Designing a minibinder against a DUF4240 domain-containing protein

Our target is a DUF4240 domain-containing protein from an unclassified Planctomycetota bacterium, and the stretch used here may be one domain of it.

Target sequence: MNVQQLATLEEKWLKTQRGLVGDREVLYEQAGVYAAWRDIFGHYAALARTGDLEALKRALYFVWAQRSIGHLITGLKDLDPETVQEVLRLAEARARDDSLDAELQWMLSYYYVVDRGYLDRFEGLEALKRTSLAHPFLYRRRCLEASFDQRGQMGEYWKAEQAHLRRWP
Starting binder: RVRIDEIDRSAAGRSPEEIVELLMRGDGRLVRVDGRPTLAVLDDDGEVVAIPIEAEDEKPVDREAIQRAFVKNNIPFRPRYVRGIFR

Backbone model:
Amino acid sequence: MNVQQLATLEEKWLKTQRGLVGDREVLYEQAGVYAAWRDIFGHYAALARTGDLEALKRALYFVWAQRSIGHLITGLKDLDPETVQEVLRLAEARARDDSLDAELQWMLSYYYVVDRGYLDRFEGLEALKRTSLAHPFLYRRRCLEASFDQRGQMGEYWKAEQAHLRRWP
Amino acid sequence: RVRIDEIDRSAAGRSPEEIVELLMRGDGRLVRVDGRPTLAVLDDDGEVVAIPIEAEDEKPVDREAIQRAFVKNNIPFRPRYVRGIFR
């Protein structure tokens, strides 16, 4: 399954979630929302393992968002801890090799600024933590210039957040 | 029924620009109103909202309890609202 197919699958589940009105935790469990997002995360992690940078970006968003936004909003719950560690290790390796692109460096700075705990609870991520604090997000306040269409839940988050960030200096 | 002056002493006497700067750093305030833990934030429209948090007796308020409160009240949750409150 490639990143375009996975983004289409994410859009389908986000639409399903918007139609579930009531006690979300119960409804998401019964409709298989939580299981679906765990499966999608596993697919993104597998692609990231082969060197797919877009898959890594989407997987890192999931790791951050499950904690920092929460499962009632995202559908991200109980992501496999081994897979979470693998995704973070892949990002650490790229930070060590200076092979993060500008978009991912900006995103990582944002994630760590709003929730230090998503990384600080793990050991062995020193280059990733250092890069996340060195990125100019806090000092430049510039918006991302990339398109976020058809990039799954991560893309929907950044479309909304960029509009908000542009209104603030 | 929660007032900004009661909730956020650090915001007292601040200009709108200073309040915006605090909130860009995730400066939501967790306070008690009538014994209830309550999170005060500046929403997307620049309005101060106070959101009571349902917590079990003798348990600290955690991140999920706050996220549940926003969902229950149909208020958009922003991760920056709790920046610096939890590790």

Everything I describe, structures and outcomes alike, is computed by modelling the complex and judging its interface; none of it is measured.

1. Let's talk about V71Y + R78K + R87Q, made on the starting design, our first current lead. Together they hurt predicted binding to the target. V71, on the binder's third helix, packs against target R24 and I73; Y71 keeps R24, loses I73 and hydrogen-bonds to the backbone of target G22. In a loop, R78 has a salt bridge with target E161, while K78 makes only slight contact with A160 and E161. Near the end of the chain, R87 uses its own backbone to hydrogen-bond target R67; the Q87 side chain reaches the backbone of V113 instead. The weaker contact at 78 and the lost I73 contact may both matter, but this mutant can't separate them. The lead stays.

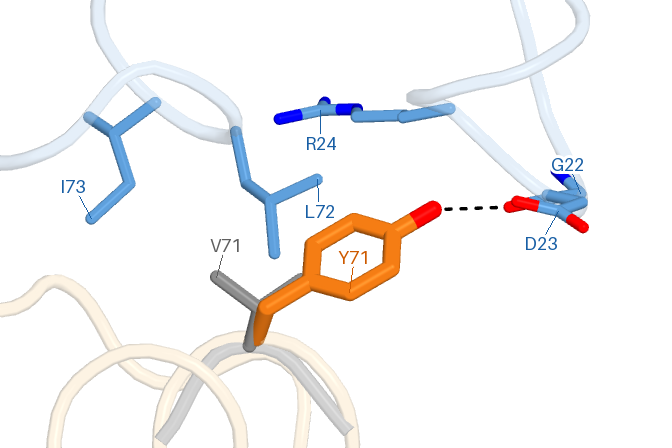
V71Y with target residues G22, D23, R24, L72 and I73; the old side chain is gray, the new one orange and the target's residues blue. The close-ups each come from a single predicted structure, whose polar contacts are dashed; the description keeps to bonds found in a majority of the models.

2. Tried P16H, on the binder's second helix; binding to the target holds steady, per model. Neither P16 nor H16 has a steady contact with the target. So we swap a compact, nonpolar residue for a polar aromatic one, and the interface probably doesn't notice because the position sits away from it. The current lead is unchanged.

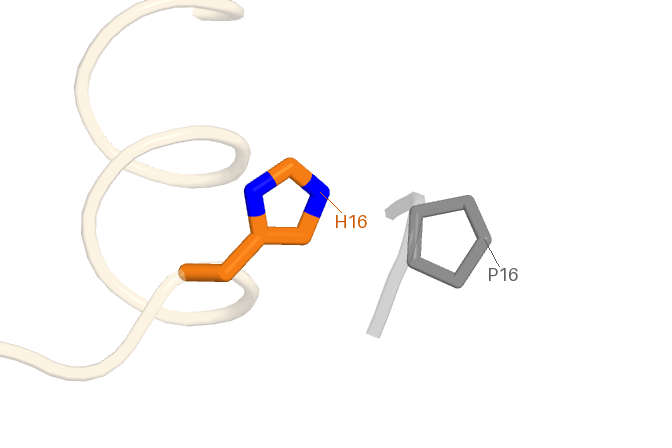
P16H, with the old binder laid onto the new pose and no target residue close enough to be drawn.

3. Think of R87N as an upgrade to binding, as predicted. In the lead, R87 holds target R67 through a backbone hydrogen bond. N87 drops that, and its side chain instead hydrogen-bonds to the backbone of target V113 and R116 while packing against R116. Nearby, binder R63 now packs on target D115 rather than R67, and binder E64 is no longer close to the like-charged E25. A likely reason for the gain is that asparagine is small, polar and uncharged: it can bond to backbone without bringing a positive charge up to R116. This mutant becomes the current lead.

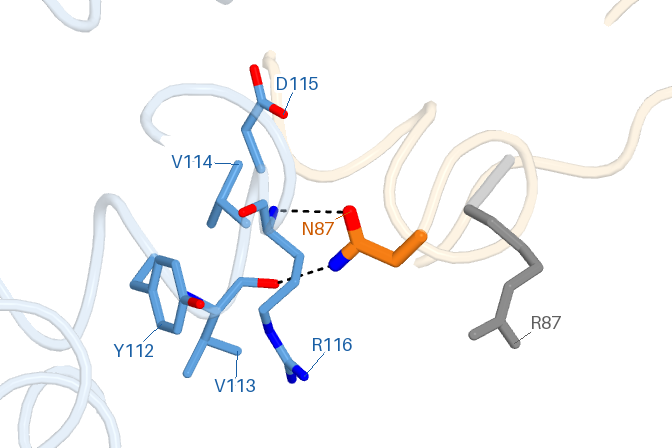
R87N, with the old binder laid onto the new pose, and target residues Y112, V113, V114, D115 and R116.

4. Let's talk about D44E + Q67N + N87W. The trio hurts predicted binding to the target, and by a large margin. In its loop, E44 packs on target H164 just as D44 does. On helix 3, Q67 hydrogen-bonds to the backbone of R67 and I69 and packs on I69; the shorter N67 keeps only the I69 bond and packs on L72 and I73. W87 trades the bonds to V113 and R116 for one to the backbone of V114, and packs on D115. Meanwhile binder R63 loses its salt bridge with D115, though binder D45 gains one with target R167. The lost charge pairing at R63 is a plausible part of the damage, but no single substitution can be blamed. The lead stays.

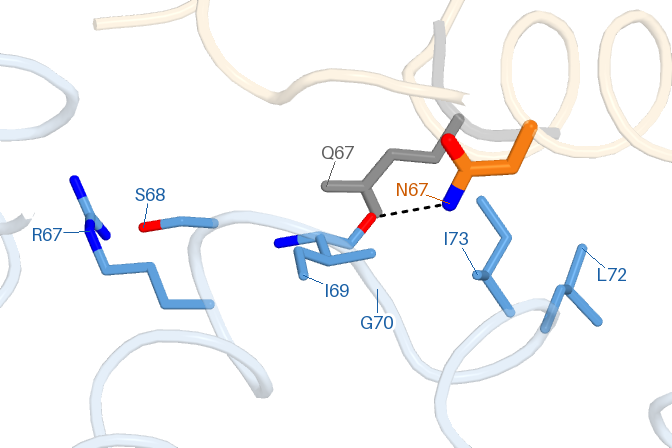
Q67N with target residues R67, S68, I69, G70, L72 and I73.

5. Tried F77H, in the loop after helix 3; binding to the target drops sharply, per model. F77 packs on target I69 and I73, and H77 keeps only I73. N87 shifts too, adding a bond to the backbone of V114 but no longer packing on R116. Histidine is aromatic like phenylalanine, but smaller and more polar, so it is probably a poorer partner for two greasy isoleucines. The lead keeps F77.

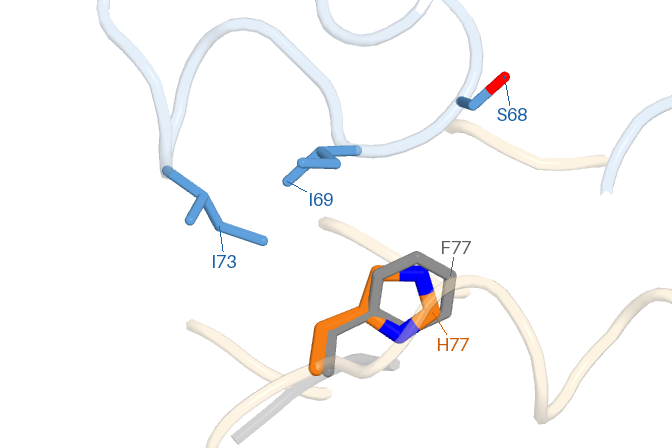
F77H with target residues S68, I69 and I73.

6. Think of P79F as a downgrade to binding, and a large one in the prediction. P79 starts the binder's fourth helix and nestles against target W64, S68, I69 and Y157. With F79, the model no longer settles on a trustworthy way for the two proteins to dock, so there are no new contacts to read. Phenylalanine is greasy enough for these neighbours; its extra bulk is the likelier problem. The lead keeps P79.

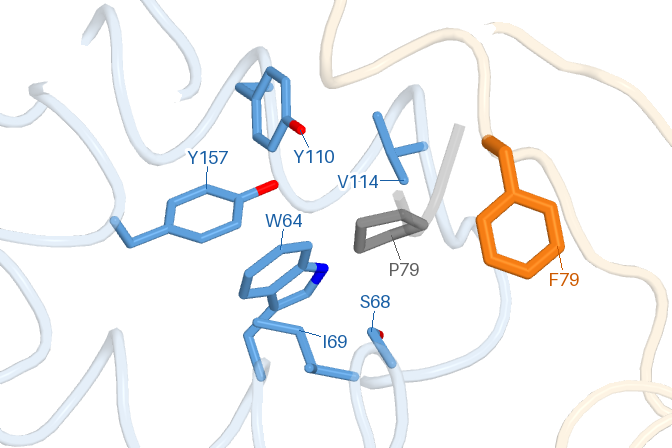
P79F, laid onto the earlier design's pose, with target residues W64, S68, I69, Y110, V114 and Y157.

7. Let's talk about P79E, at the same spot. It hurts predicted binding to the target, again by a lot. P79's partners are W64, S68, I69 and Y157, and once more the model finds no docking arrangement it trusts. Here we have a negative charge facing a surface that is largely aromatic and greasy, which is probably a poor match. The lead is unchanged.

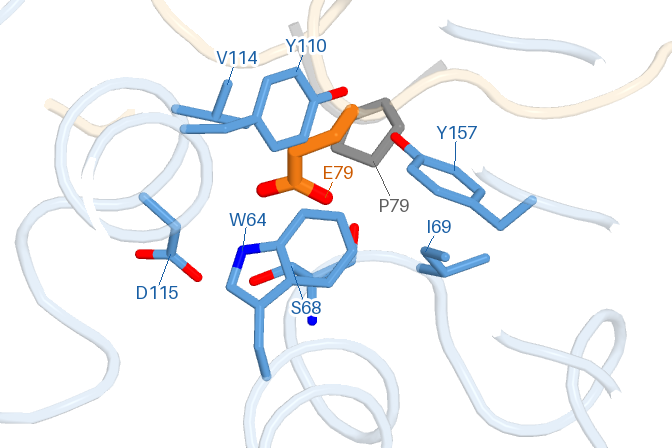
P79E, laid onto the earlier design's pose, with target residues W64, S68, I69, Y110, V114, D115 and Y157.

8. Tried V71L, back on helix 3; binding to the target drops a long way, per model. It looks like a gentle substitution, one greasy side chain for another. But where V71 packs on target R24 and I73, L71 packs on R24 and L72, so the I73 contact goes. Around it, binder Q67 loses its bond to the backbone of R67, E64 comes close to like-charged E25, and binder M24 picks up a contact with W168. The added size of leucine is the probable culprit, since this spot seems to suit a small side chain. V71 stays in the lead.

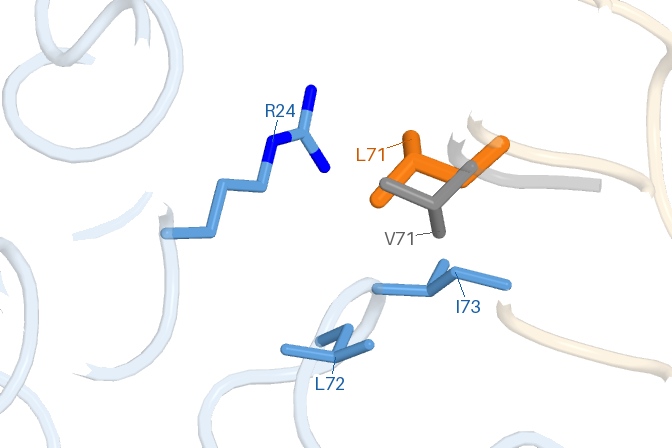
V71L with target residues R24, L72 and I73.

9. Think of Q67E as a neutral edit for binding, in the prediction. Q67 bonds to the backbone of target R67 and I69 and packs on I69. E67 finds a different set: bonds to the backbone of H71, L72 and I73, with packing on G70, L72 and I73. Against that, R63 stops packing on D115, N87 stops packing on R116, and E64 comes close to E25. Glutamate is about glutamine's size and can still hydrogen-bond, so the new contacts may simply offset the lost ones. The lead carries on with Q67.

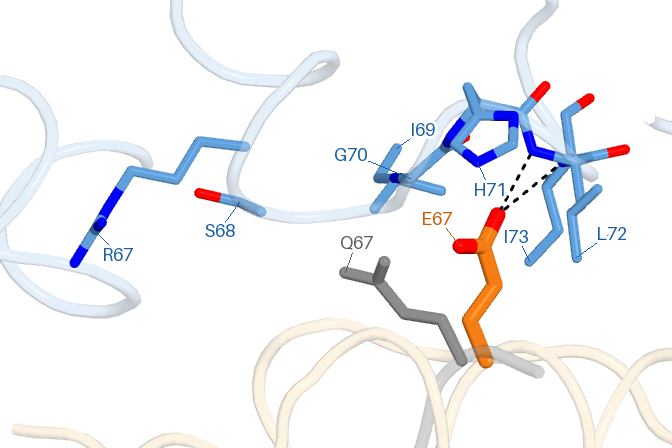
Q67E with target residues R67, S68, I69, G70, H71, L72 and I73.

10. Let's talk about D44W + R78M + P79L. The set hurts predicted binding to the target badly, and the model has no docked arrangement it trusts. In the lead, D44 packs on target H164, R78 has a salt bridge with E161, and P79 sits against W64, S68, I69 and Y157. Methionine has no charge, so M78 can't keep that salt bridge. Still, P79 has already proved sensitive on its own, and this mutant doesn't say how much each change contributes. The lead stays.

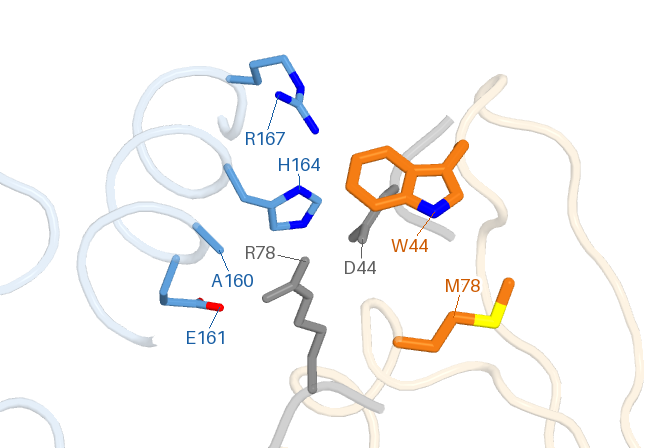
D44W and R78M, laid onto the earlier design's pose, with target residues A160, E161, H164 and R167.

11. Tried D43Q + I51V + N74D; binding to the target rises, per model. Here's the puzzle: D43 and I51 sit on strands, N74 sits in a loop, and none has a steady target contact before or after. What changes is elsewhere: binder M24 now packs on target W168, and P79 adds V114 to its partners. Those contacts may help, but they don't explain how these three substitutions produce them, or which one matters. All three are carried forward, alongside R87N, in the new current lead.

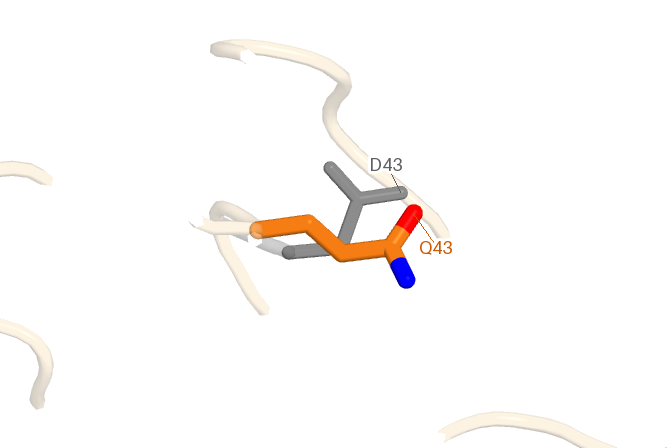
D43Q, with no target residue close enough to be drawn.

12. Think of M24A as a neutral edit for binding, as modelled. M24, on helix 2, packs on target W168; the much smaller A24 scarcely reaches it. N87 adds a bond to the backbone of V114, which may make up for some of the loss. Either way, the W168 contact looks dispensable. The lead keeps M24.

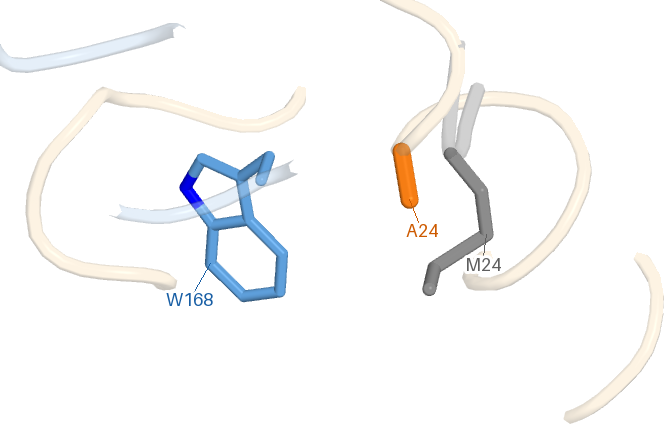
M24A with target residue W168.

13. Let's talk about I75V, in the loop after helix 3. It doesn't change predicted binding to the target. Neither side chain has a steady target contact, and the two are close in size and equally greasy, so little is disturbed. The lead is unchanged.

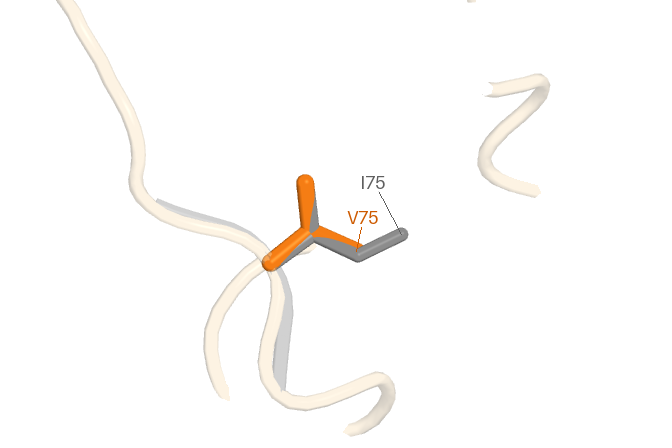
I75V, with no target residue close enough to be drawn.

14. Tried I7D + V49A + I85L; binding to the target drops, per model. These sit on helix 1, a strand and helix 4, and none has a steady target contact before or after. The one visible change is that N87 loses its bond to the backbone of V113. I7D does put a charge where a greasy side chain was, which could unsettle the binder itself, but the contacts can't confirm that or separate the three. The lead stays.

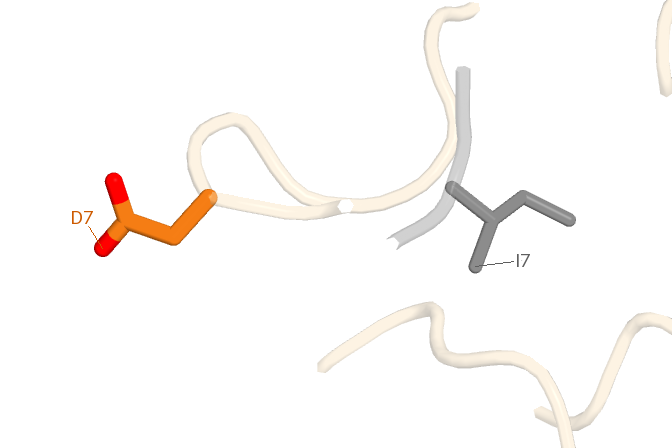
I7D, with the old binder laid onto the new pose and no target residue close enough to be drawn.

15. Think of A40L as a neutral edit for binding, in the prediction. Position 40 is on a strand, without a steady target contact as alanine or as leucine. Binder R80 does gain packing against target E161, but that brings no clear benefit. The lead keeps A40.

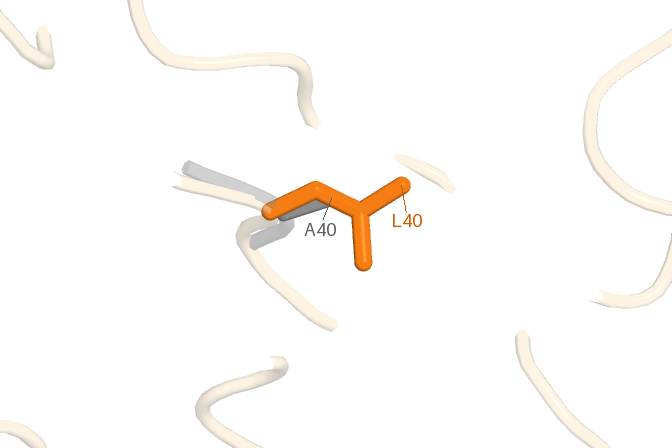
A40L, with no target residue close enough to be drawn.

16. Let's talk about P79V + R80K + R83E, all on helix 4. Together they hurt predicted binding to the target severely, and again no docked arrangement is trustworthy. In the lead, P79 packs on W64, S68, I69, V114 and Y157. R80 has a salt bridge with E161 and a hydrogen bond to H164. R83 packs on V113 and V114 and bonds to Y139, despite sitting near like-charged R140. K80 keeps its positive charge, while E83 reverses one. That reversal might have suited R140, yet any such benefit doesn't rescue the set. We can't assign the blame. The lead stays.

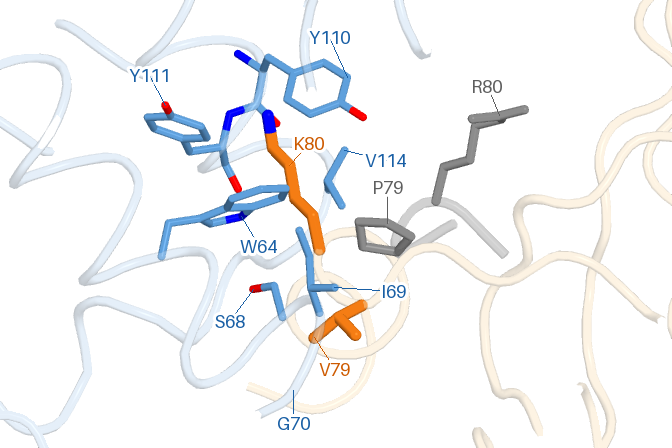
R80K and P79V, laid onto the earlier design's pose, with target residues W64, S68, I69, G70, Y110, Y111 and V114.

17. Tried M24Q + R63Q + F77W; binding to the target drops, per model. Q24 loses W168. Q63 keeps a hydrogen bond to target D115 but, being uncharged, gives up the salt bridge. W77 still packs on I69 and I73 and adds a bond to the backbone of S68. Elsewhere, P79 loses V114 and N87 loses its bond to V113. The missing salt bridge is a reasonable suspect, though the three changes come as a package. The lead stays.

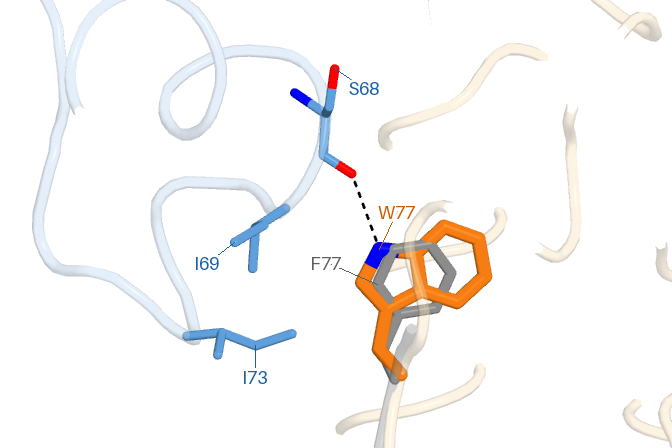
F77W with target residues S68, I69 and I73.

So the best design overall is the lead from mutant 11, carrying D43Q, I51V, N74D and R87N. It is predicted to be far better than the starting design, and the model is confident of its pose.

Final binder: RVRIDEIDRSAAGRSPEEIVELLMRGDGRLVRVDGRPTLAVLQDDGEVVAVPIEAEDEKPVDREAIQRAFVKNDIPFRPRYVRGIFN

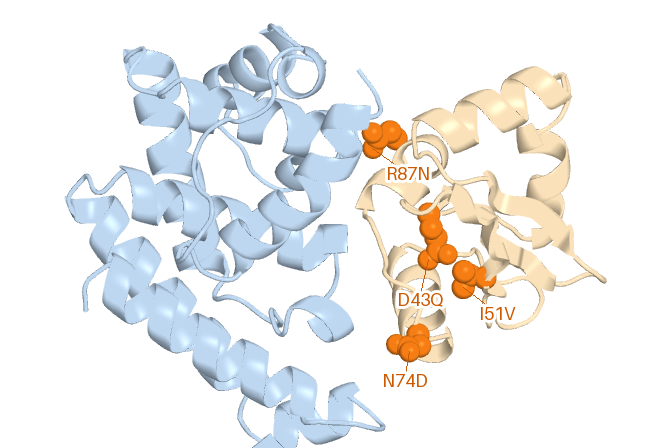
The whole final complex, target pale blue and binder pale orange, with the side chains that differ from the start as orange spheres.

What does this target want from a binder? The predictions favor a compact, greasy core. Keep proline at 79, against W64, I69 and Y157: phenylalanine and glutamate each fail there alone, and leucine and valine fail in company. Keep valine at 71, beside R24 and I73, since leucine alone does much worse and tyrosine does worse in a group. At 77, favor phenylalanine against I69 and I73; histidine is a poor substitute, and tryptophan is unproven.

Around that core, use polar side chains that can reach target backbone. Asparagine suits 87, while glutamine and tryptophan appear there only in losing groups. Position 67 accepts glutamine or glutamate; asparagine is untested alone. Arginines at 63 and 80 pair with D115 and E161, and R83 reaches Y139, so keeping them is the cautious choice, though none is tested singly. Position 24 looks tolerant of a smaller side chain.

Avoid bulk or charge at 79 and extra size at 71. And don't ignore residues away from the interface: some changes there are neutral, but grouped ones move the prediction both ways, for reasons the contacts don't show.